Improving a Minibinder Against the Flagellar Rod Protein FlgB, One Mutation at a Time

Target, FlgB from Clostridia (possibly one domain of it): MINGLYDNIDLLKKGLDASWLRNKVIANNIANVDTPGFKASSVEFESEFKRALESGMEGSRGGDSLDNVTPKIVRNPGASFREDGNNVDIDHENVELAKNSILYNELVVQVSGEFKRLGSAIKG
Starting binder, 74 residues: MSIAERAREIGPEALKELHETVKANLLKHPNALELADLAERLLNMYIDMHEPTPEEEKMIDEMFDIIEEVRKRN

Here is the predicted structure of the unmutated complex.
Amino acid sequence: MINGLYDNIDLLKKGLDASWLRNKVIANNIANVDTPGFKASSVEFESEFKRALESGMEGSRGGDSLDNVTPKIVRNPGASFREDGNNVDIDHENVELAKNSILYNELVVQVSGEFKRLGSAIKG
Amino acid sequence: MSIAERAREIGPEALKELHETVKANLLKHPNALELADLAERLLNMYIDMHEPTPEEEKMIDEMFDIIEEVRKRN
Repeated sequence: MINGLYDNIDLLKKGLDASWLRNKVIANNIANVDTPGFKASSVEFESEFKRALESGMEGSRGGDSLDNVTPKIVRNPGASFREDGNNVDIDHENVELAKNSILYNELVVQVSGEFKRLGSAIKG
Repeated sequence: MSIAERAREIGPEALKELHETVKANLLKHPNALELADLAERLLNMYIDMHEPTPEEEKMIDEMFDIIEEVRKRN
């Protein structure tokens, strides 16, 4: 119980930080939808986060799962059909923003769950 | 629902429950030191998620006081 709480809390902190970063990157893409030459970026996180969470909850140790929960900003060099060289796809960015909001809500729920687990451990 | 709105709806009940439990039970718990460390980590995450209300801030301060008392006693 207590060892799992440490791993879960550390993983959730990383997830919240990454979700915040991803929100900022998506907002920046949207803000630059009309900026000539702009190339959208993304944050790669969700698959590594889920794998690390499952490993940590199953008693995995060491840092390799947690080390793999390091968000990376990835520039999307994808081809643009726009003549101004901008590759922002506003519909895609809005979908990604909504997906990130769902992820953040899931993380908040899990944090509230950790509060309850800690309370139970303290009560005995 | 926005991220901020969701965080506000879920977190405050969990904080209140933890506050009551910490006040009643933490100092006398056999694993008080480890549990105090975990409580501090969760409270810092709560603060990072959003600005506490004055009521929440009072509960958080009281819990940090108890956490410090646990550490003084070892």

FlgB is a protein of the rod in the bacterial flagellar basal body. The binder sits on two helical stretches of it, one running from Ile2 to Trp20 and the other from Tyr104 to Lys123. Most of this surface is greasy, with Leu5, Ile9, Leu12, Leu16, Val108, Phe115 and Leu118 exposed to the binder, while Asp10, Lys13 and Lys123 add charge. The binder answers with two helices joined by a short loop. Every structure and every outcome below comes from calculation, and nothing here has been measured in a laboratory. Each variant is compared with the running best, which at the outset is the starting design.

The first variant carries Arg41→Lys, in the binder's second helix. It is computed to be neutral, so the starting design remains the running best. Arg41 lies against target Tyr6 and forms a salt bridge with target Asp10. Lys41 keeps both contacts and adds Ile9. The likely reason for the tie is that both side chains are long and positively charged, so either can pair with the aspartate.

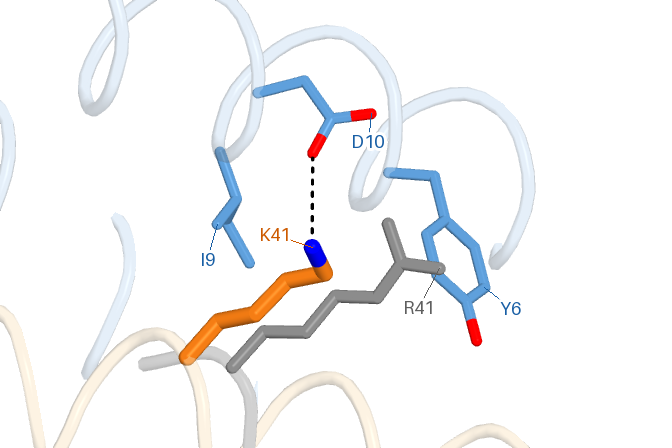
Binder Arg41→Lys near target Tyr6, Ile9 and Asp10, with the old side chain in gray, the new one in orange and the target's residues in blue. Throughout, dashed lines are the polar contacts of just the one model drawn; some don't hold up in repeat predictions, and the text doesn't count them.

Next comes Met45→Asn, also in the second helix. This mutation is computed to be unfavorable, and the starting design is kept. Met45 rests among target Leu12, Lys13 and Val111. Asn45 hydrogen-bonds through its side chain to the backbone of Ile9 and touches Lys13 and Leu16, but Leu12 and Val111 are lost. A small polar side chain probably suits this mostly greasy pocket less well, even with a new hydrogen bond.

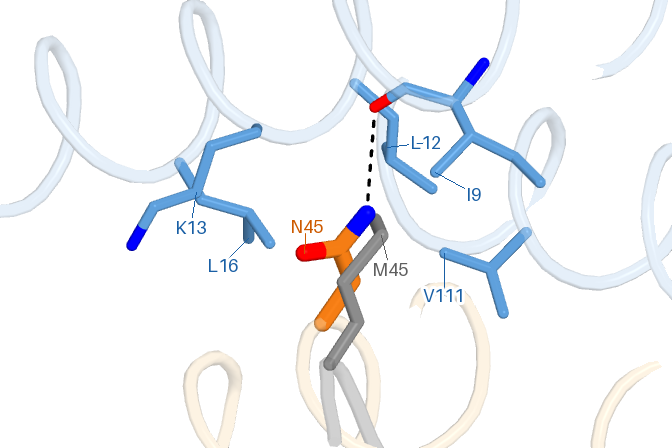
Binder Met45→Asn among target Ile9, Leu12, Lys13, Leu16 and Val111.

Asp48→Trp changes a residue one turn further along the same helix. The result is computed to be neither favorable nor unfavorable, and the running best does not change. Asp48 makes a salt bridge with target Lys13. Trp48 gives that up and instead lies on target Leu16 and Trp20. One plausible reading is that the greasy contact gained roughly pays for the charge pair lost.

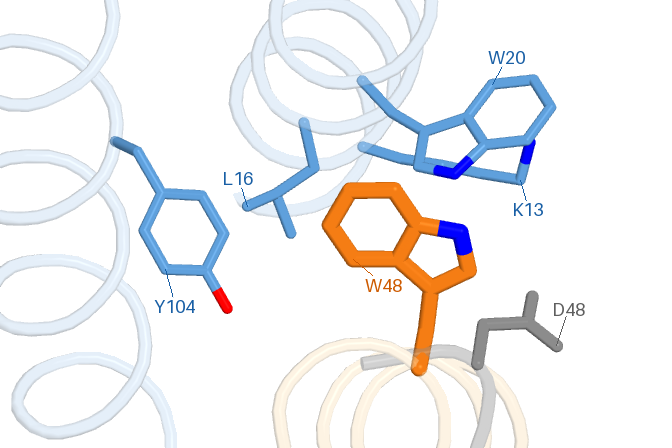
Binder Asp48→Trp beside target Lys13, Leu16, Trp20 and Tyr104.

Two mutations arrive together in the next variant: Arg6→His in the first helix and Met45→Tyr in the second. The pair is computed to be strongly unfavorable, and the starting design stands. His6 still touches target Asn105, as Arg6 does. Tyr45 reaches Ile9 and Lys13 but loses Leu12 and Val111. The bulkier, partly polar tyrosine may fit the methionine's pocket poorly, though the pair was not separated, so the blame cannot be assigned.

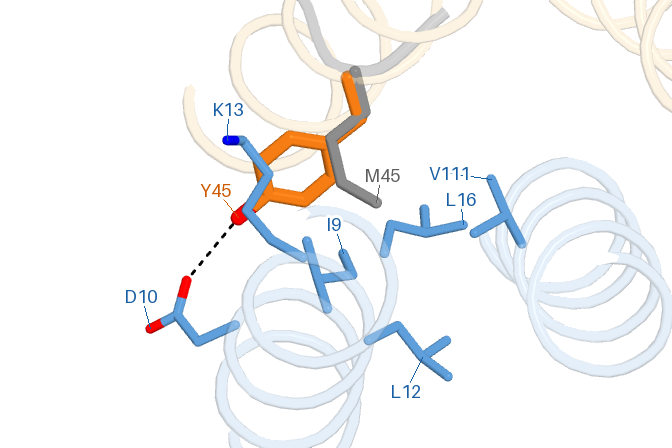
Binder Met45→Tyr among target Ile9, Asp10, Leu12, Lys13, Leu16 and Val111.

Ile3→Leu and Leu18→Ile, both in the first helix, are tried as a pair. Together they are computed to be neutral, and neither is carried forward. Ile3 sits against target Ser101 and Tyr104; Leu3 keeps these and adds Trp20 and Asn23. At position 18, isoleucine touches the same Phe115 and Leu118 that leucine does. Each swap trades one greasy side chain for another of equal size, which may be why so little changes.

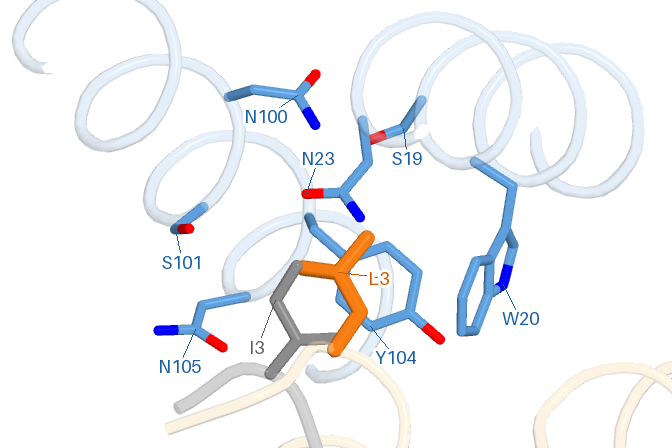
Binder Ile3→Leu near target Ser19, Trp20, Asn23, Asn100, Ser101, Tyr104 and Asn105.

Another pair in the first helix follows, Leu18→Trp with Asn25→Gln. This variant is computed to be unfavorable, leaving the starting design in place. Trp18 holds on to target Phe115 and Leu118 and gains a side-chain hydrogen bond to the backbone of Phe115. Gln25 moves from Ile122 to Lys123. Elsewhere, binder Ala14 loses Phe115, Thr21 loses Gly119 and Met45 loses Val111. The much larger tryptophan may disturb its neighbors, but the two mutations cannot be told apart here.

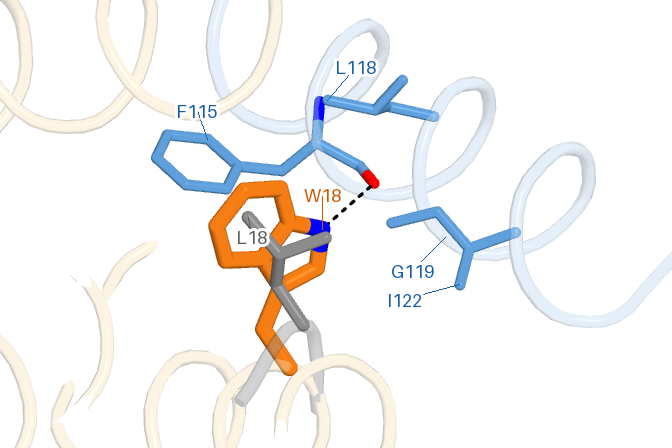
Binder Leu18→Trp near target Phe115, Leu118, Gly119 and Ile122.

The next variant combines Asn25→Lys, near the end of the first helix, with Asp48→Phe in the second. It is computed to be favorable, and it becomes the running best, so both mutations are carried forward. Lys25 contacts target Lys123 where Asn25 touched Ile122. Phe48 exchanges the salt bridge with Lys13 for contact with Leu16 and Trp20, a greasy, aromatic match. Yet Trp48 made the same two contacts alone without any gain, so the contacts at 48 do not fully explain the improvement, and the credit belongs to the pair.

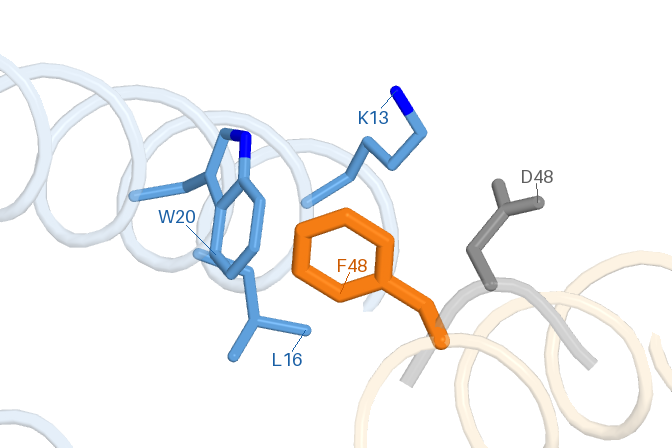
Binder Asp48→Phe beside target Lys13, Leu16 and Trp20.

Position 45 returns with Met45→Ile, now on the improved background. The mutation is computed to be unfavorable and is dropped. In the running best, Met45 touches target Leu12, Lys13, Leu16 and Val111; Ile45 retains only Lys13 and Val111. Isoleucine is greasy too, but its side chain is shorter, which probably explains the lost reach.

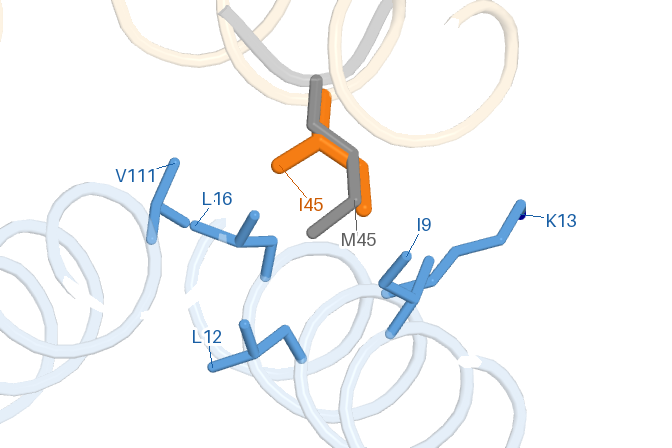
Binder Met45→Ile among target Ile9, Leu12, Lys13, Leu16 and Val111.

Glu17→Lys reverses a charge on the first helix. It is computed to be neutral, and the running best is unchanged. Glu17 only grazes target Lys116, and Lys17 has no lasting contact with the target at all. With so little contact in either case, the charge here seems to matter little.

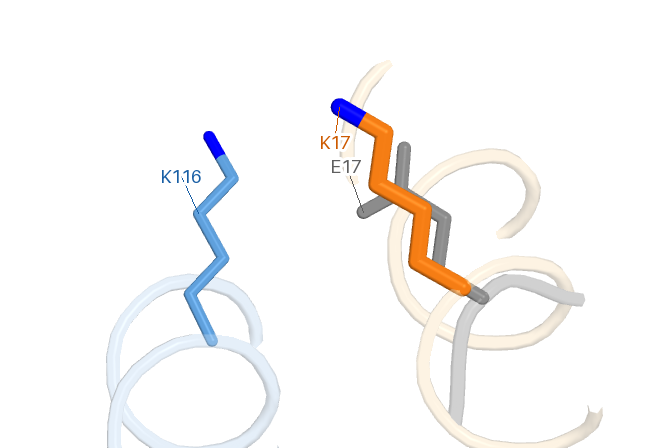
Binder Glu17→Lys near target Lys116.

In the loop between the helices, Asn31→Lys is tested. It is computed to be strongly unfavorable and goes no further. Asn31 rests on target Ile2, whereas Lys31 lies on Tyr6, and the whole binder is modelled in a different placement. The longer, charged side chain may not fit where the small asparagine does, but the contacts alone do not show why the shift costs so much.

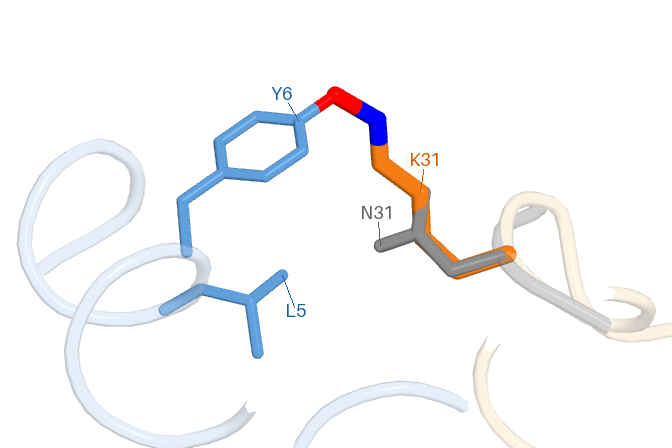
Binder Asn31→Lys near target Leu5 and Tyr6, with the old binder laid onto the new pose.

Leu38→Glu puts a charge in the middle of the second helix's contact face. This is computed to be unfavorable, so leucine stays. Leu38 touches target Leu5, Tyr6, Ile9 and Leu118. Glu38 keeps Ile9 and Leu118 and gains a salt bridge with Arg117, but loses Leu5 and Tyr6. The new charge pair apparently does not make up for placing a charged group among greasy residues.

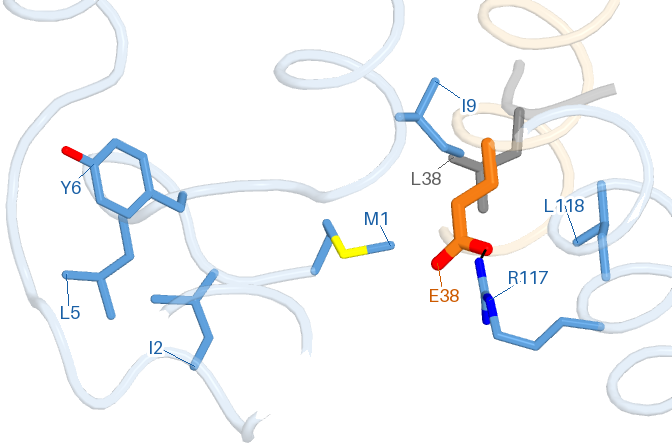
Binder Leu38→Glu among target Met1, Ile2, Leu5, Tyr6, Ile9, Arg117 and Leu118.

Glu17→Asp and Lys25→Arg are introduced together in the first helix. The variant is computed to be neutral, and the running best keeps Glu17 and Lys25. Asp17 has no lasting contact with the target. Arg25 still touches target Lys123 and adds a side-chain hydrogen bond to its backbone. Both mutations preserve charge, which fits the small effect.

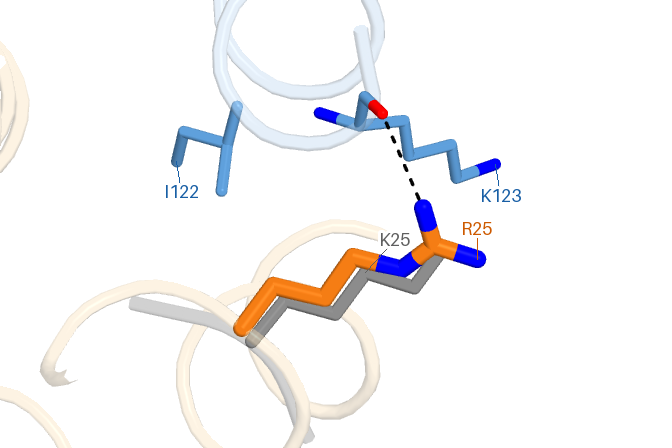
Binder Lys25→Arg near target Ile122 and Lys123.

Tyr46→Asn and Phe48→Gly then remove two aromatic side chains from the second helix. The pair is computed to be strongly unfavorable and is rejected. Before the change, Tyr46 lies on target Phe115, and Phe48 on Leu16 and Trp20. Afterward the model no longer settles on a reliable placement for the binder, so there are no new contacts to interpret. Losing two large greasy surfaces at once is a likely cause, though their shares are unknown.

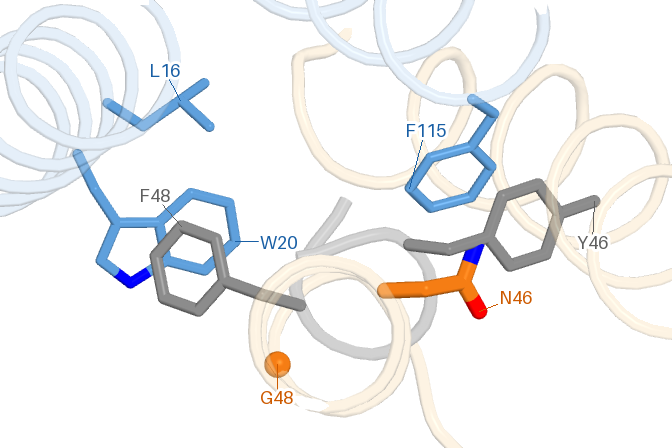
Binder Tyr46→Asn and Phe48→Gly near target Leu16, Trp20 and Phe115.

Leu15→Glu changes a first-helix residue at the margin of the interface. It is computed to be strongly unfavorable, and the running best is kept. Leu15 only brushes target Phe115, and with Glu15 the predicted placement becomes unreliable. So slight a contact does not explain so large a loss. Perhaps the leucine matters more to the binder's own packing, which a charge would upset, but the contacts cannot confirm that.

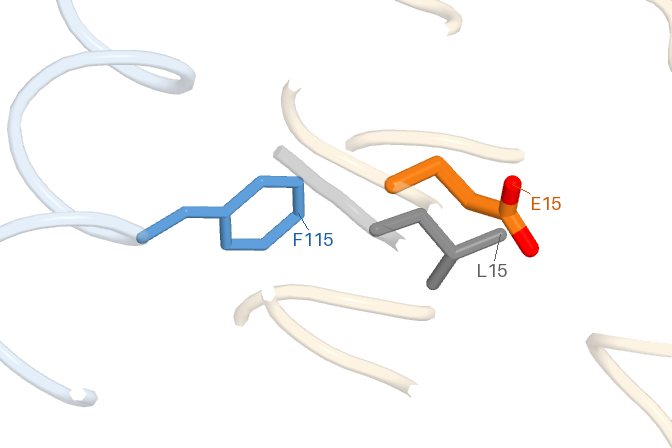
Binder Leu15→Glu near target Phe115.

Ile10→Gln replaces a greasy residue of the first helix with a polar one. This mutation is computed to be favorable, and the variant becomes the running best. Ile10 rests on target Ser112, while Gln10 only lightly touches Val109 and Ser112. A polar side chain may be more at ease beside a serine, but the contact is thinner than before, so the contacts do not account for the gain.

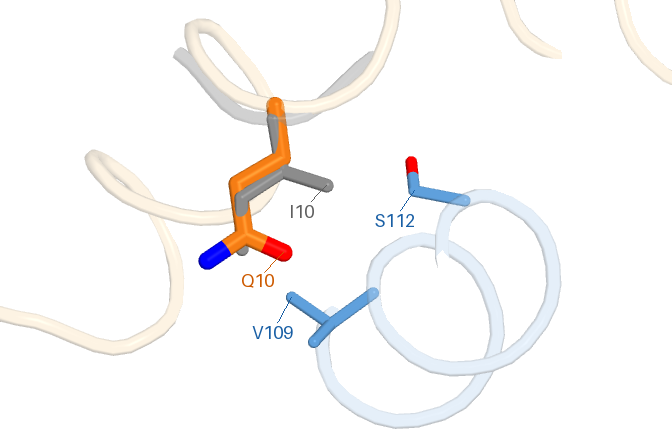
Binder Ile10→Gln near target Val109 and Ser112.

Glu34→Arg and Met45→Phe, both in the second helix, come as a pair. They are computed to be strongly unfavorable, and neither is kept. Glu34 sits on target Ile2; Arg34 instead forms salt bridges with Asp7 and Asp10 and touches Ile9. Phe45 leaves the methionine's pocket for Ser19, Trp20, Asn23 and Tyr104, and the binder as a whole takes up a different pose. New charge pairs do not rescue the variant, and the contacts cannot say which mutation drives the shift.

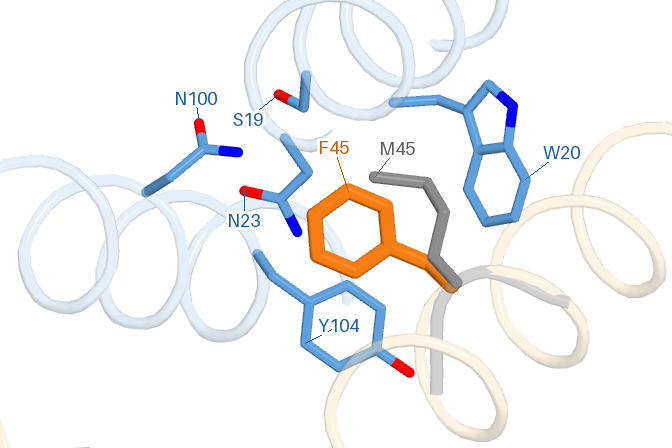
Binder Met45→Phe near target Ser19, Trp20, Asn23, Asn100 and Tyr104, with the old binder laid onto the new pose.

Lys25→Asn and Phe48→Asp restore the starting residues at both positions while keeping Gln10. The variant is computed to be unfavorable, and the running best holds. Asn25 goes back to target Ile122, and Asp48 regains its salt bridge with Lys13 but gives up Leu16 and Trp20. Lys25 and Phe48 therefore look useful as a pair with either residue at position 10, though their separate contributions remain unresolved.

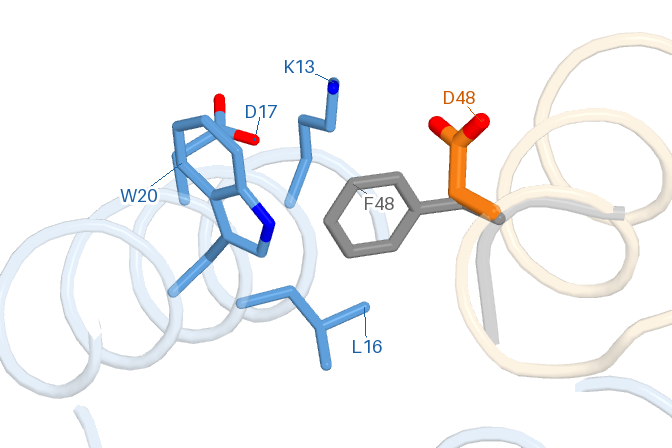
Binder Phe48→Asp among target Lys13, Leu16, Asp17 and Trp20.

The best design overall therefore carries Ile10→Gln, Asn25→Lys and Asp48→Phe, and is computed to be far more favorable than the start.

Best design: MSIAERAREQGPEALKELHETVKAKLLKHPNALELADLAERLLNMYIFMHEPTPEEEKMIDEMFDIIEEVRKRN

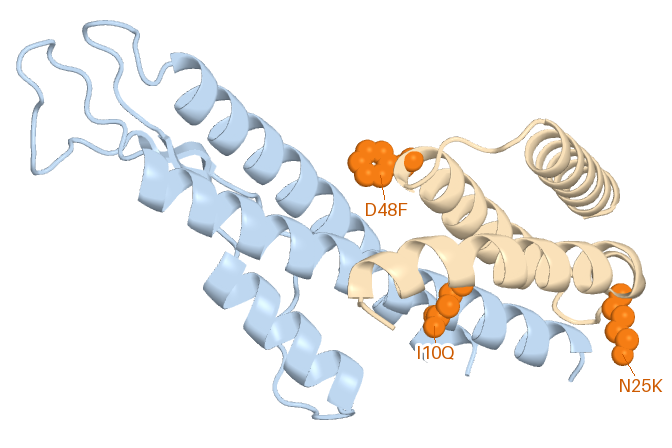
The whole complex, with the target in pale blue, the binder in pale orange and the side chains at positions 10, 25 and 48 as orange spheres.

What does this target want from a binder? The predictions favor a greasy second helix. Leu38 and Leu42 cover target Ile9 and Leu118, and Tyr46 covers Phe115; a charge at 38 is unfavorable, while position 42 is untested. Position 45 favors methionine: asparagine and isoleucine each do worse alone, and tyrosine and phenylalanine do worse in pairs. Position 48 favors phenylalanine over aspartate when lysine is at 25, though tryptophan alone only matches aspartate. On the first helix, positions 3 and 18 appear to accept either leucine or isoleucine, position 10 favors glutamine over isoleucine, and position 15 should stay greasy. A long positive side chain suits position 41, beside Asp10, and lysine or arginine serves at 25. Position 17 is tolerant. The predictions advise against lysine at loop position 31, and against counting on a new hydrogen bond or salt bridge to repay lost greasy contact.